Biochemist: What are the two sequences?

Structural biologist: The target is a winged helix-turn-helix domain-containing protein from Bacillota, possibly just one domain of it: MLNESRAELIKDGKSIGLSAKELKILSLFAHNQNQIISKEKLWDKVWGEDYVGFDNTIMVHIRKVREKLEDNPSKPEYILTIKGLGYKLAVKED

The starting binder is a nanobody, numbered sequentially along its chain: QVQLVETGGGLVQPGGSLRLSCTASGFTGNLFLATWYRQAPGKQRELVAVIIGPRGKTNYTDSVRGRFTISRDNTKNMVYLQMNSLKPEDTAVYYCNVVGADSWGQGTQVTVSS

In silico complex, binder last:
Amino acid sequence: MLNESRAELIKDGKSIGLSAKELKILSLFAHNQNQIISKEKLWDKVWGEDYVGFDNTIMVHIRKVREKLEDNPSKPEYILTIKGLGYKLAVKED
Amino acid sequence: QVQLVETGGGLVQPGGSLRLSCTASGFTGNLFLATWYRQAPGKQRELVAVIIGPRGKTNYTDSVRGRFTISRDNTKNMVYLQMNSLKPEDTAVYYCNVVGADSWGQGTQVTVSS
Repeated sequence: MLNESRAELIKDGKSIGLSAKELKILSLFAHNQNQIISKEKLWDKVWGEDYVGFDNTIMVHIRKVREKLEDNPSKPEYILTIKGLGYKLAVKED
Repeated sequence: QVQLVETGGGLVQPGGSLRLSCTASGFTGNLFLATWYRQAPGKQRELVAVIIGPRGKTNYTDSVRGRFTISRDNTKNMVYLQMNSLKPEDTAVYYCNVVGADSWGQGTQVTVSS
């Protein structure tokens, strides 16, 4: 059973929930760590066949994810834009 | 398909300690965002601790700050919760969560009583 609040964050001393689309985005990145995910793949996996627009929707949702997860959304450390190619969840191997 | 299994719960006296473990079976890669929750009888599931990002930044709810420590071992697909200075108010079923998992585990019961 999926729970939209399952991936809650604690930021500035309080809990912040993730929307269903934000959670799908993070789950996709979690399964494709350190790999570039094209805008087309991100759209297909998160929004699917029911929505054909490929406009600013991806950018808006990436911004929302960054606002919740990054210490500085304007200089992201986790959800990176790879110009001309797509987006990447950047994690280090120990 | 990622399954979550919580272990390490038990009965302990006030002031005692327990270490909970969460196995994320079927997961590959960094446990980028992991969370512990707890649910007492008749109450809603509440957030306890979170670990996020490649460097493992942690945060805690005020009621456990300074007593509980979340950690992870990405090579073993494990998330841990070290619980010290336990109080009767900490009695609950504890659940882990990892982004990428599709469902909750069964949880592990922690009971703090004299």

Biochemist: And the site?

Structural biologist: It spans the target's helical residues R6, L26, A30, H31 and L69, strand residues E8, L9, I10 and L89, and loop residues including Q33, D71, E77, Y78 and V91. All the structures and effects here are model predictions, untested by experiment. The best design so far is our template.

Biochemist: The binder's I52, in CDR2, rests against target L69. Should I52->K bind worse than the template?

Structural biologist: No, it is predicted to bind about the same. The mutant has no reliable pose, so contacts cannot say why. We keep the template.

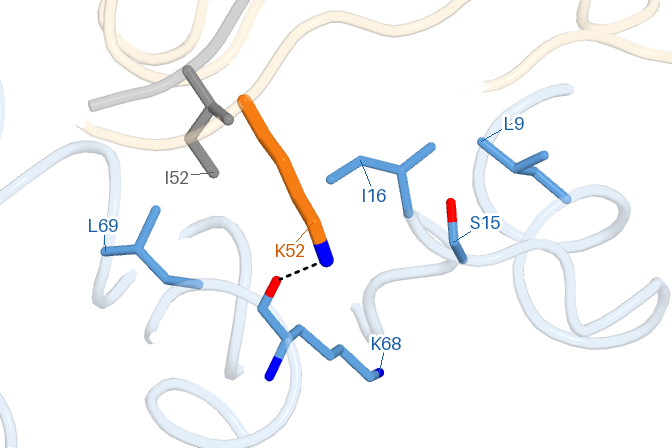
I52->K near target L9, K68 and L69, with the old side chain gray, the new one orange and target residues blue. Here and below, any dashes link polar atoms that lie close in one sampled model; some don't hold up in repeat predictions, and the text doesn't count them.

Biochemist: G100, in CDR3, hydrogen-bonds through its backbone to target H31. Is binding diminished with G100->R?

Structural biologist: Yes, predicted binding is diminished. The pose is uncertain, but this close backbone approach may favor glycine's small size and flexibility.

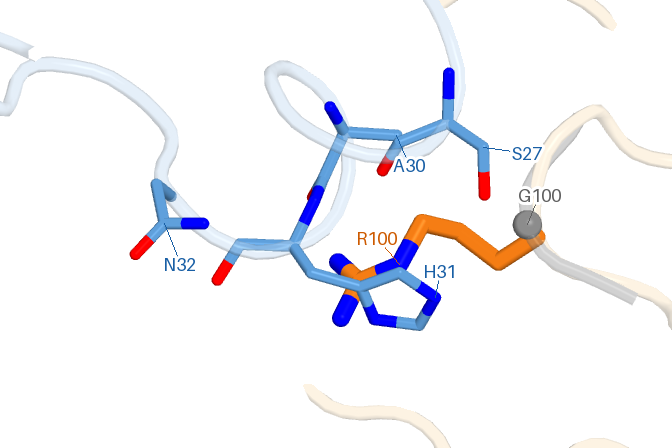
G100->R overlaid on the template's pose, near target S27, A30 and H31.

Biochemist: F32, in CDR1, touches target L26 and L89, while N97, in CDR3, packs against and hydrogen-bonds to target R6. Characterise F32->H with N97->Y.

Structural biologist: Unfavorable: modelled binding suffers, and no dependable pose emerges. Histidine may be too polar for the leucines, or tyrosine may spoil the bonds to R6; we cannot separate them.

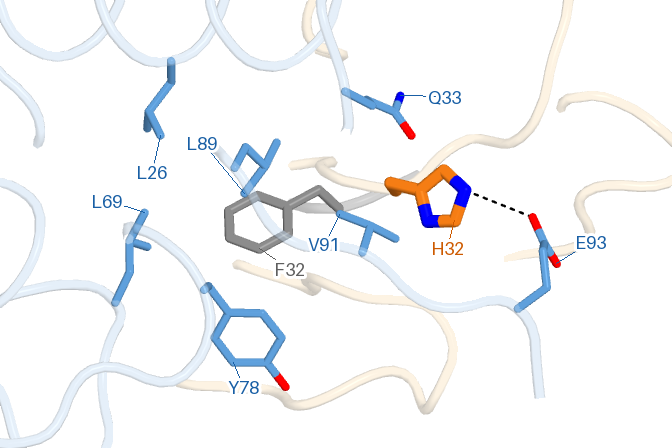
F32->H near target L26, L69 and L89.

Biochemist: G53 in CDR2 grazes target Y78, and S103 in CDR3 grazes target R6. Would G53->K with S103->H disrupt binding?

Structural biologist: No, predicted binding looks undisturbed. K53 forms a salt bridge with target E93, while H103 only brushes M1, N3 and R6. The binder's Y37 loses its bond to R6's backbone, so gains and losses may cancel. Neither edit is kept.

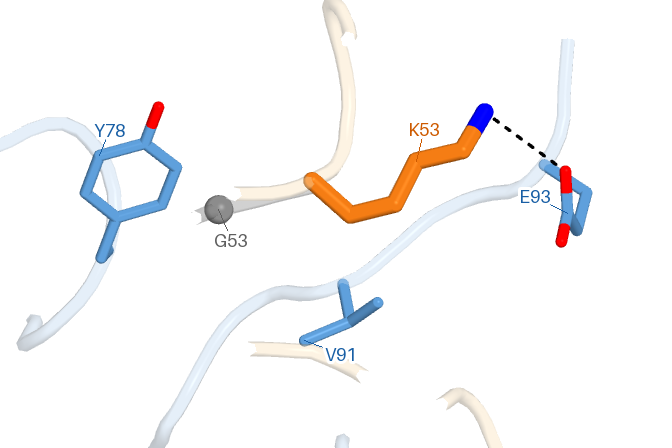
G53->K near target Y78, V91 and E93.

Biochemist: V50, in CDR2, lies against target I10. What would you anticipate from V50->D?

Structural biologist: A large predicted improvement, making this the template. D50 still packs against I10 and adds a hydrogen bond to its backbone, although Y37's bond to R6 goes. An exposed strand backbone offers polar partners, which aspartate can probably satisfy where valine cannot.

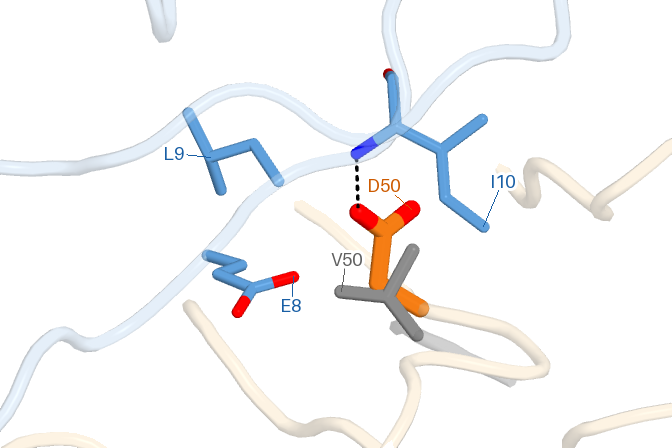
V50->D beside target E8, L9 and I10.

Biochemist: F32 now contacts target L26, A30 and L89. Should F32->L bind worse than the template?

Structural biologist: Yes, it is expected to bind worse. L32 retains only L89. Leucine is hydrophobic too, but apparently lacks the ring's reach across this patch.

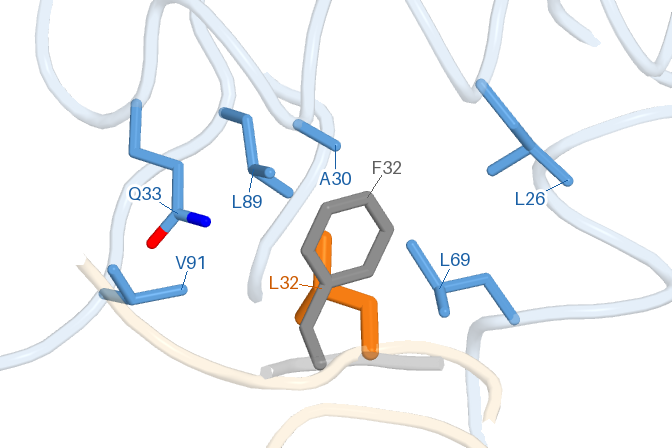
F32->L near target L26, A30 and L89.

Biochemist: V99, in CDR3, sits against target L26. Is binding diminished with V99->N?

Structural biologist: Yes, sharply, in the prediction. There is no trustworthy pose, but a polar amide is probably a poor partner for that leucine.

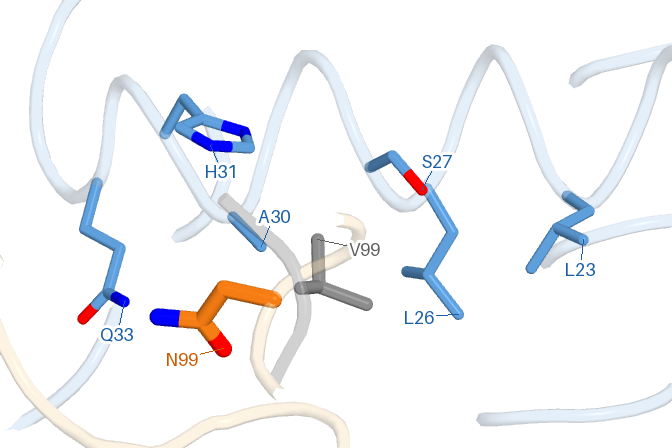
V99->N near target L26, S27 and A30.

Biochemist: F27 in CDR1 skims target Q33, and D102 in CDR3 skims target M1, L2 and N3. Characterise F27->N with D102->Y.

Structural biologist: Strongly unfavorable: predicted binding suffers badly, with no settled pose. Such faint contacts don't explain it. Either residue might support the binder's own loop shape.

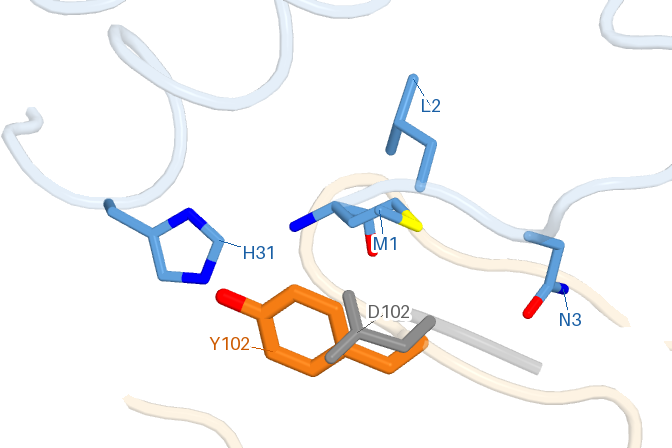
D102->Y near target M1, L2 and N3.

Biochemist: Would G100->N disrupt binding, given glycine's backbone bond to target H31?

Structural biologist: Yes, modelled binding is weakened. N100 hydrogen-bonds to target S27 and leans on H31, but the backbone bond is gone. As with arginine, a side chain here seems to cost more than it adds.

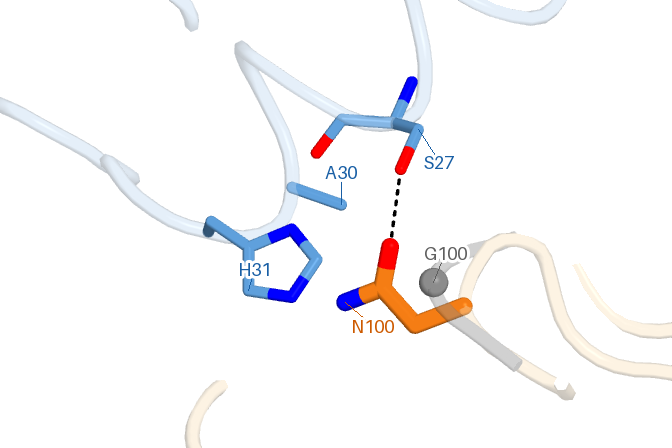
G100->N beside target S27, A30 and H31.

Biochemist: R55, in CDR2, makes a salt bridge with target E77. What would you anticipate from R55->K?

Structural biologist: A predicted improvement, and it becomes the template. K55 keeps the bridge and also packs against target Y78, although the binder's K57 loses its bridge to D71. Lysine's slimmer chain may fit better beside the ring.

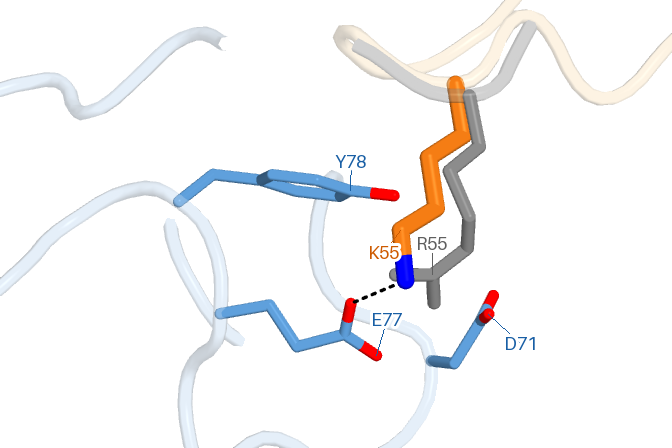
R55->K near target D71, E77 and Y78.

Biochemist: In this template, I52 touches both L9 and L69 of the target. Should I52->K bind worse here?

Structural biologist: Yes, it is predicted to bind far worse. K52 keeps L69 and bonds to I10's backbone, but loses L9, and the binder's N59 loses its own bond to I10. Lysine's cost may depend on how snugly position 52 sits between the leucines.

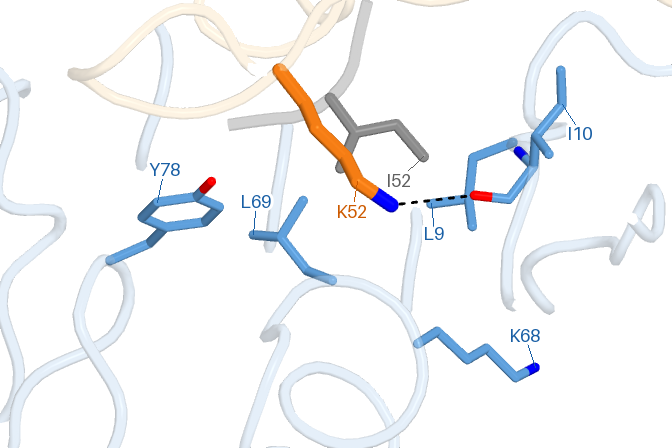
I52->K near target L9, I10 and L69.

Biochemist: F32 now touches target L26, A30, L69 and L89, and P54, in CDR2, touches target Y78 and V91. Is binding diminished with F32->G plus P54->H?

Structural biologist: Yes, computed binding is greatly diminished, and the pose is unresolved. Removing the ring plausibly leaves a hydrophobic gap, but histidine could contribute too.

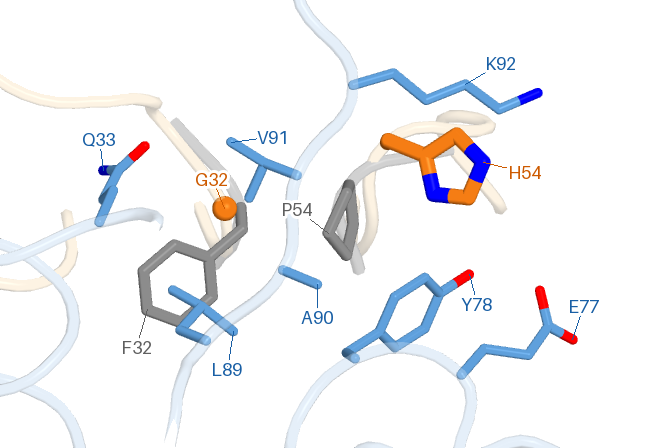
F32->G and P54->H overlaid on the template's pose, near target Y78, L89 and V91.

Biochemist: A101, in CDR3, has no persistent target contact in this template. Characterise A101->L.

Structural biologist: Unfavorable: predicted binding suffers. L101 finds no lasting partner either. Elsewhere, K55's bridge to target E77 and N59's bond to I10 disappear while K57's bridge returns, so any cause looks indirect.

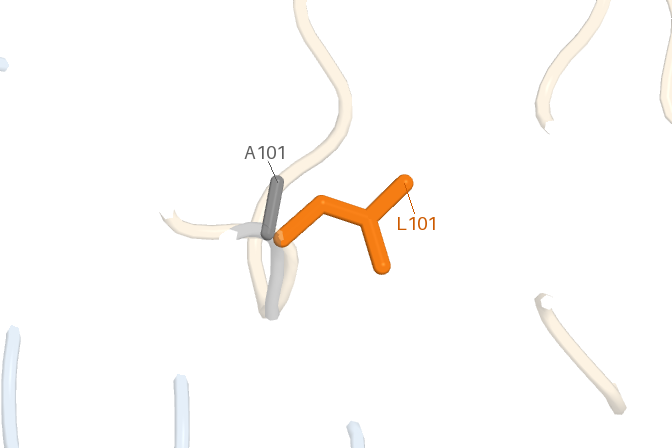
A101->L, with no target residue close enough to be drawn.

Biochemist: N30, in CDR1, touches target V91 and bonds through its backbone to Q33, while I52 touches target L9 and L69. Would N30->I with I52->K disrupt binding?

Structural biologist: Yes, binding is expected to weaken. I30 preserves both contacts, but K52 only grazes the leucines, F32 loses L26 and A30, and K55's bridge breaks. I suspect the lysine, which was unfavorable alone on this template.

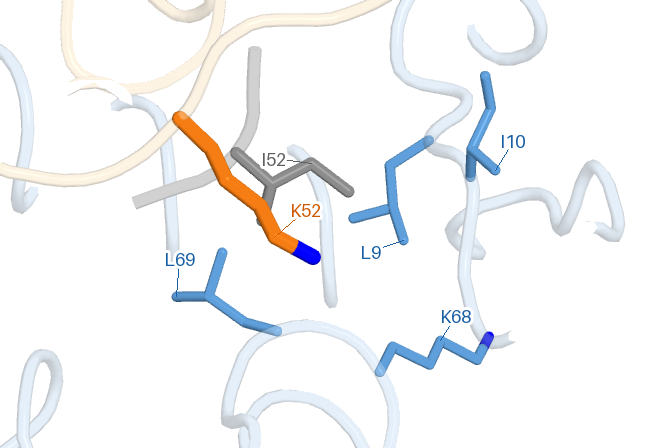
I52->K near target L9, I10, K68 and L69.

Biochemist: What would you anticipate from N30->I with P54->Y, where N30 meets target Q33 and V91, and proline meets Y78 and V91?

Structural biologist: An improvement in predicted binding, so both enter the template. I30 keeps its contacts, Y54 spreads over target Y78 and A90 through E93, and K57 regains its bridge to D71. The broad ring may cover more surface and isoleucine may suit V91, but neither edit is tested alone.

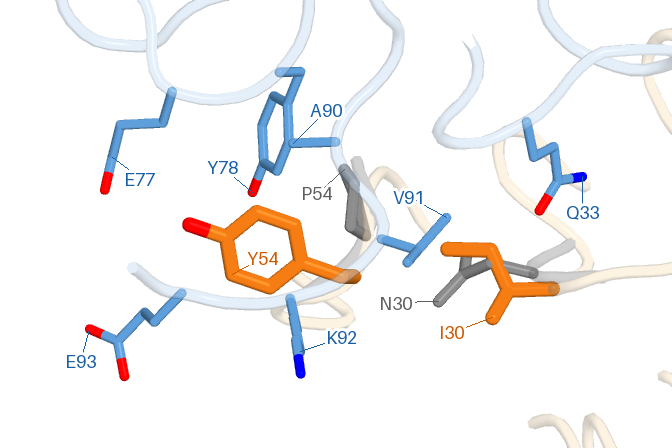
P54->Y and N30->I near target Q33, Y78 and A90 through E93.

Biochemist: I52 now packs only against target L69. Should I52->K bind worse than this template?

Structural biologist: No, the prediction is about the same, so isoleucine stays. K52 still rests on L69, and new hydrogen bonds to target N3 and S5 appear elsewhere. Lysine's hydrocarbon stem may suffice when position 52 isn't also packing against L9.

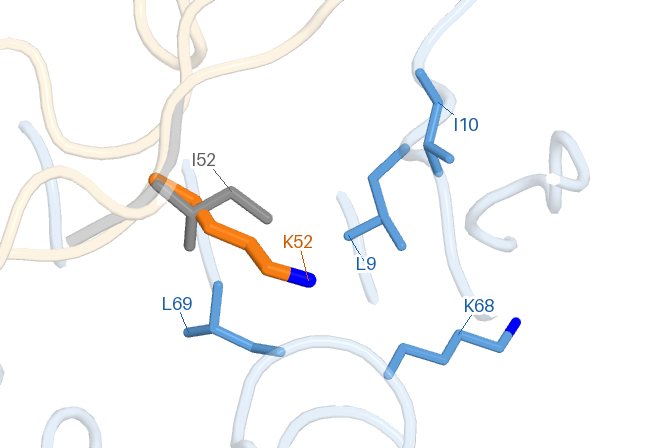
I52->K beside target L9, K68 and L69.

Biochemist: A101's backbone now hydrogen-bonds to target R6. Is binding diminished with A101->L?

Structural biologist: No, modelled binding is undiminished, and we keep the template. L101 loses that bond and holds no steady contact. The contacts don't explain why leucine is tolerated here but not earlier.

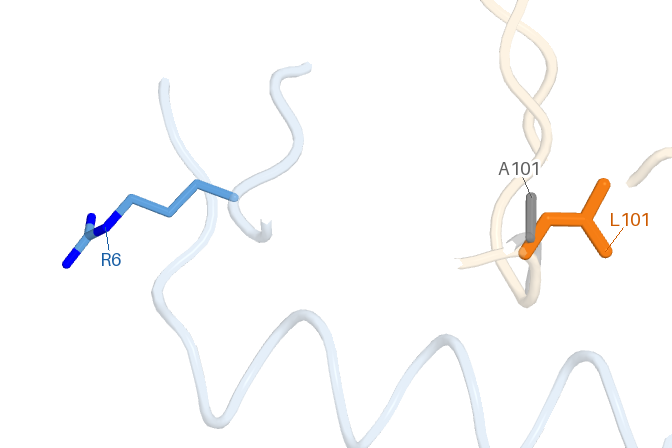
A101->L near target R6.

Biochemist: Which design comes out best overall?

Structural biologist: The one carrying N30->I, V50->D, P54->Y and R55->K. It has a confidently modelled interface and is predicted to bind far better than the start: QVQLVETGGGLVQPGGSLRLSCTASGFTGILFLATWYRQAPGKQRELVADIIGYKGKTNYTDSVRGRFTISRDNTKNMVYLQMNSLKPEDTAVYYCNVVGADSWGQGTQVTVSS

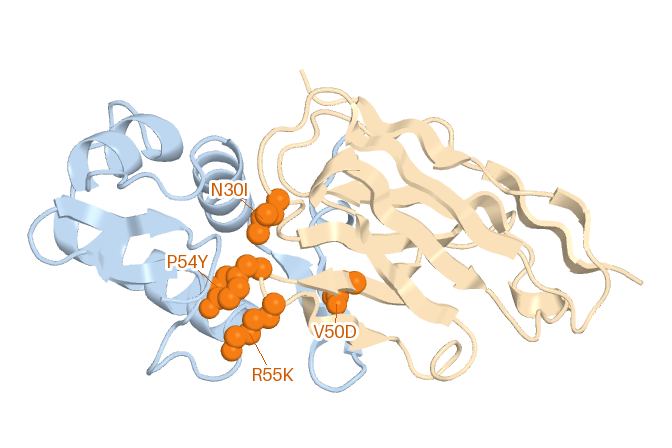
The whole final complex, with the target pale blue, the binder pale orange and side chains differing from the start as orange spheres.

Biochemist: So what does this target want from a binder?

Structural biologist: The predictions favor aspartate at binder position 50, bonding to the target's I10 backbone, and lysine at 55, pairing with E77. They favor hydrophobic cover from F32 near target L69 and L89, V99 on L26 and I52 on L69, with glycine at 100 beside H31. I30 and Y54, around target V91, are supported as a pair. The binder's Y37, N97 and W104 hold target R6 in the model, and K57 pairs with D71.

They argue against shrinking F32, making 99 polar, adding a side chain at 100, or combining F27->N with D102->Y. Lysine at 52 and leucine at 101 are neutral at best, and their predicted cost depends on the rest of the design.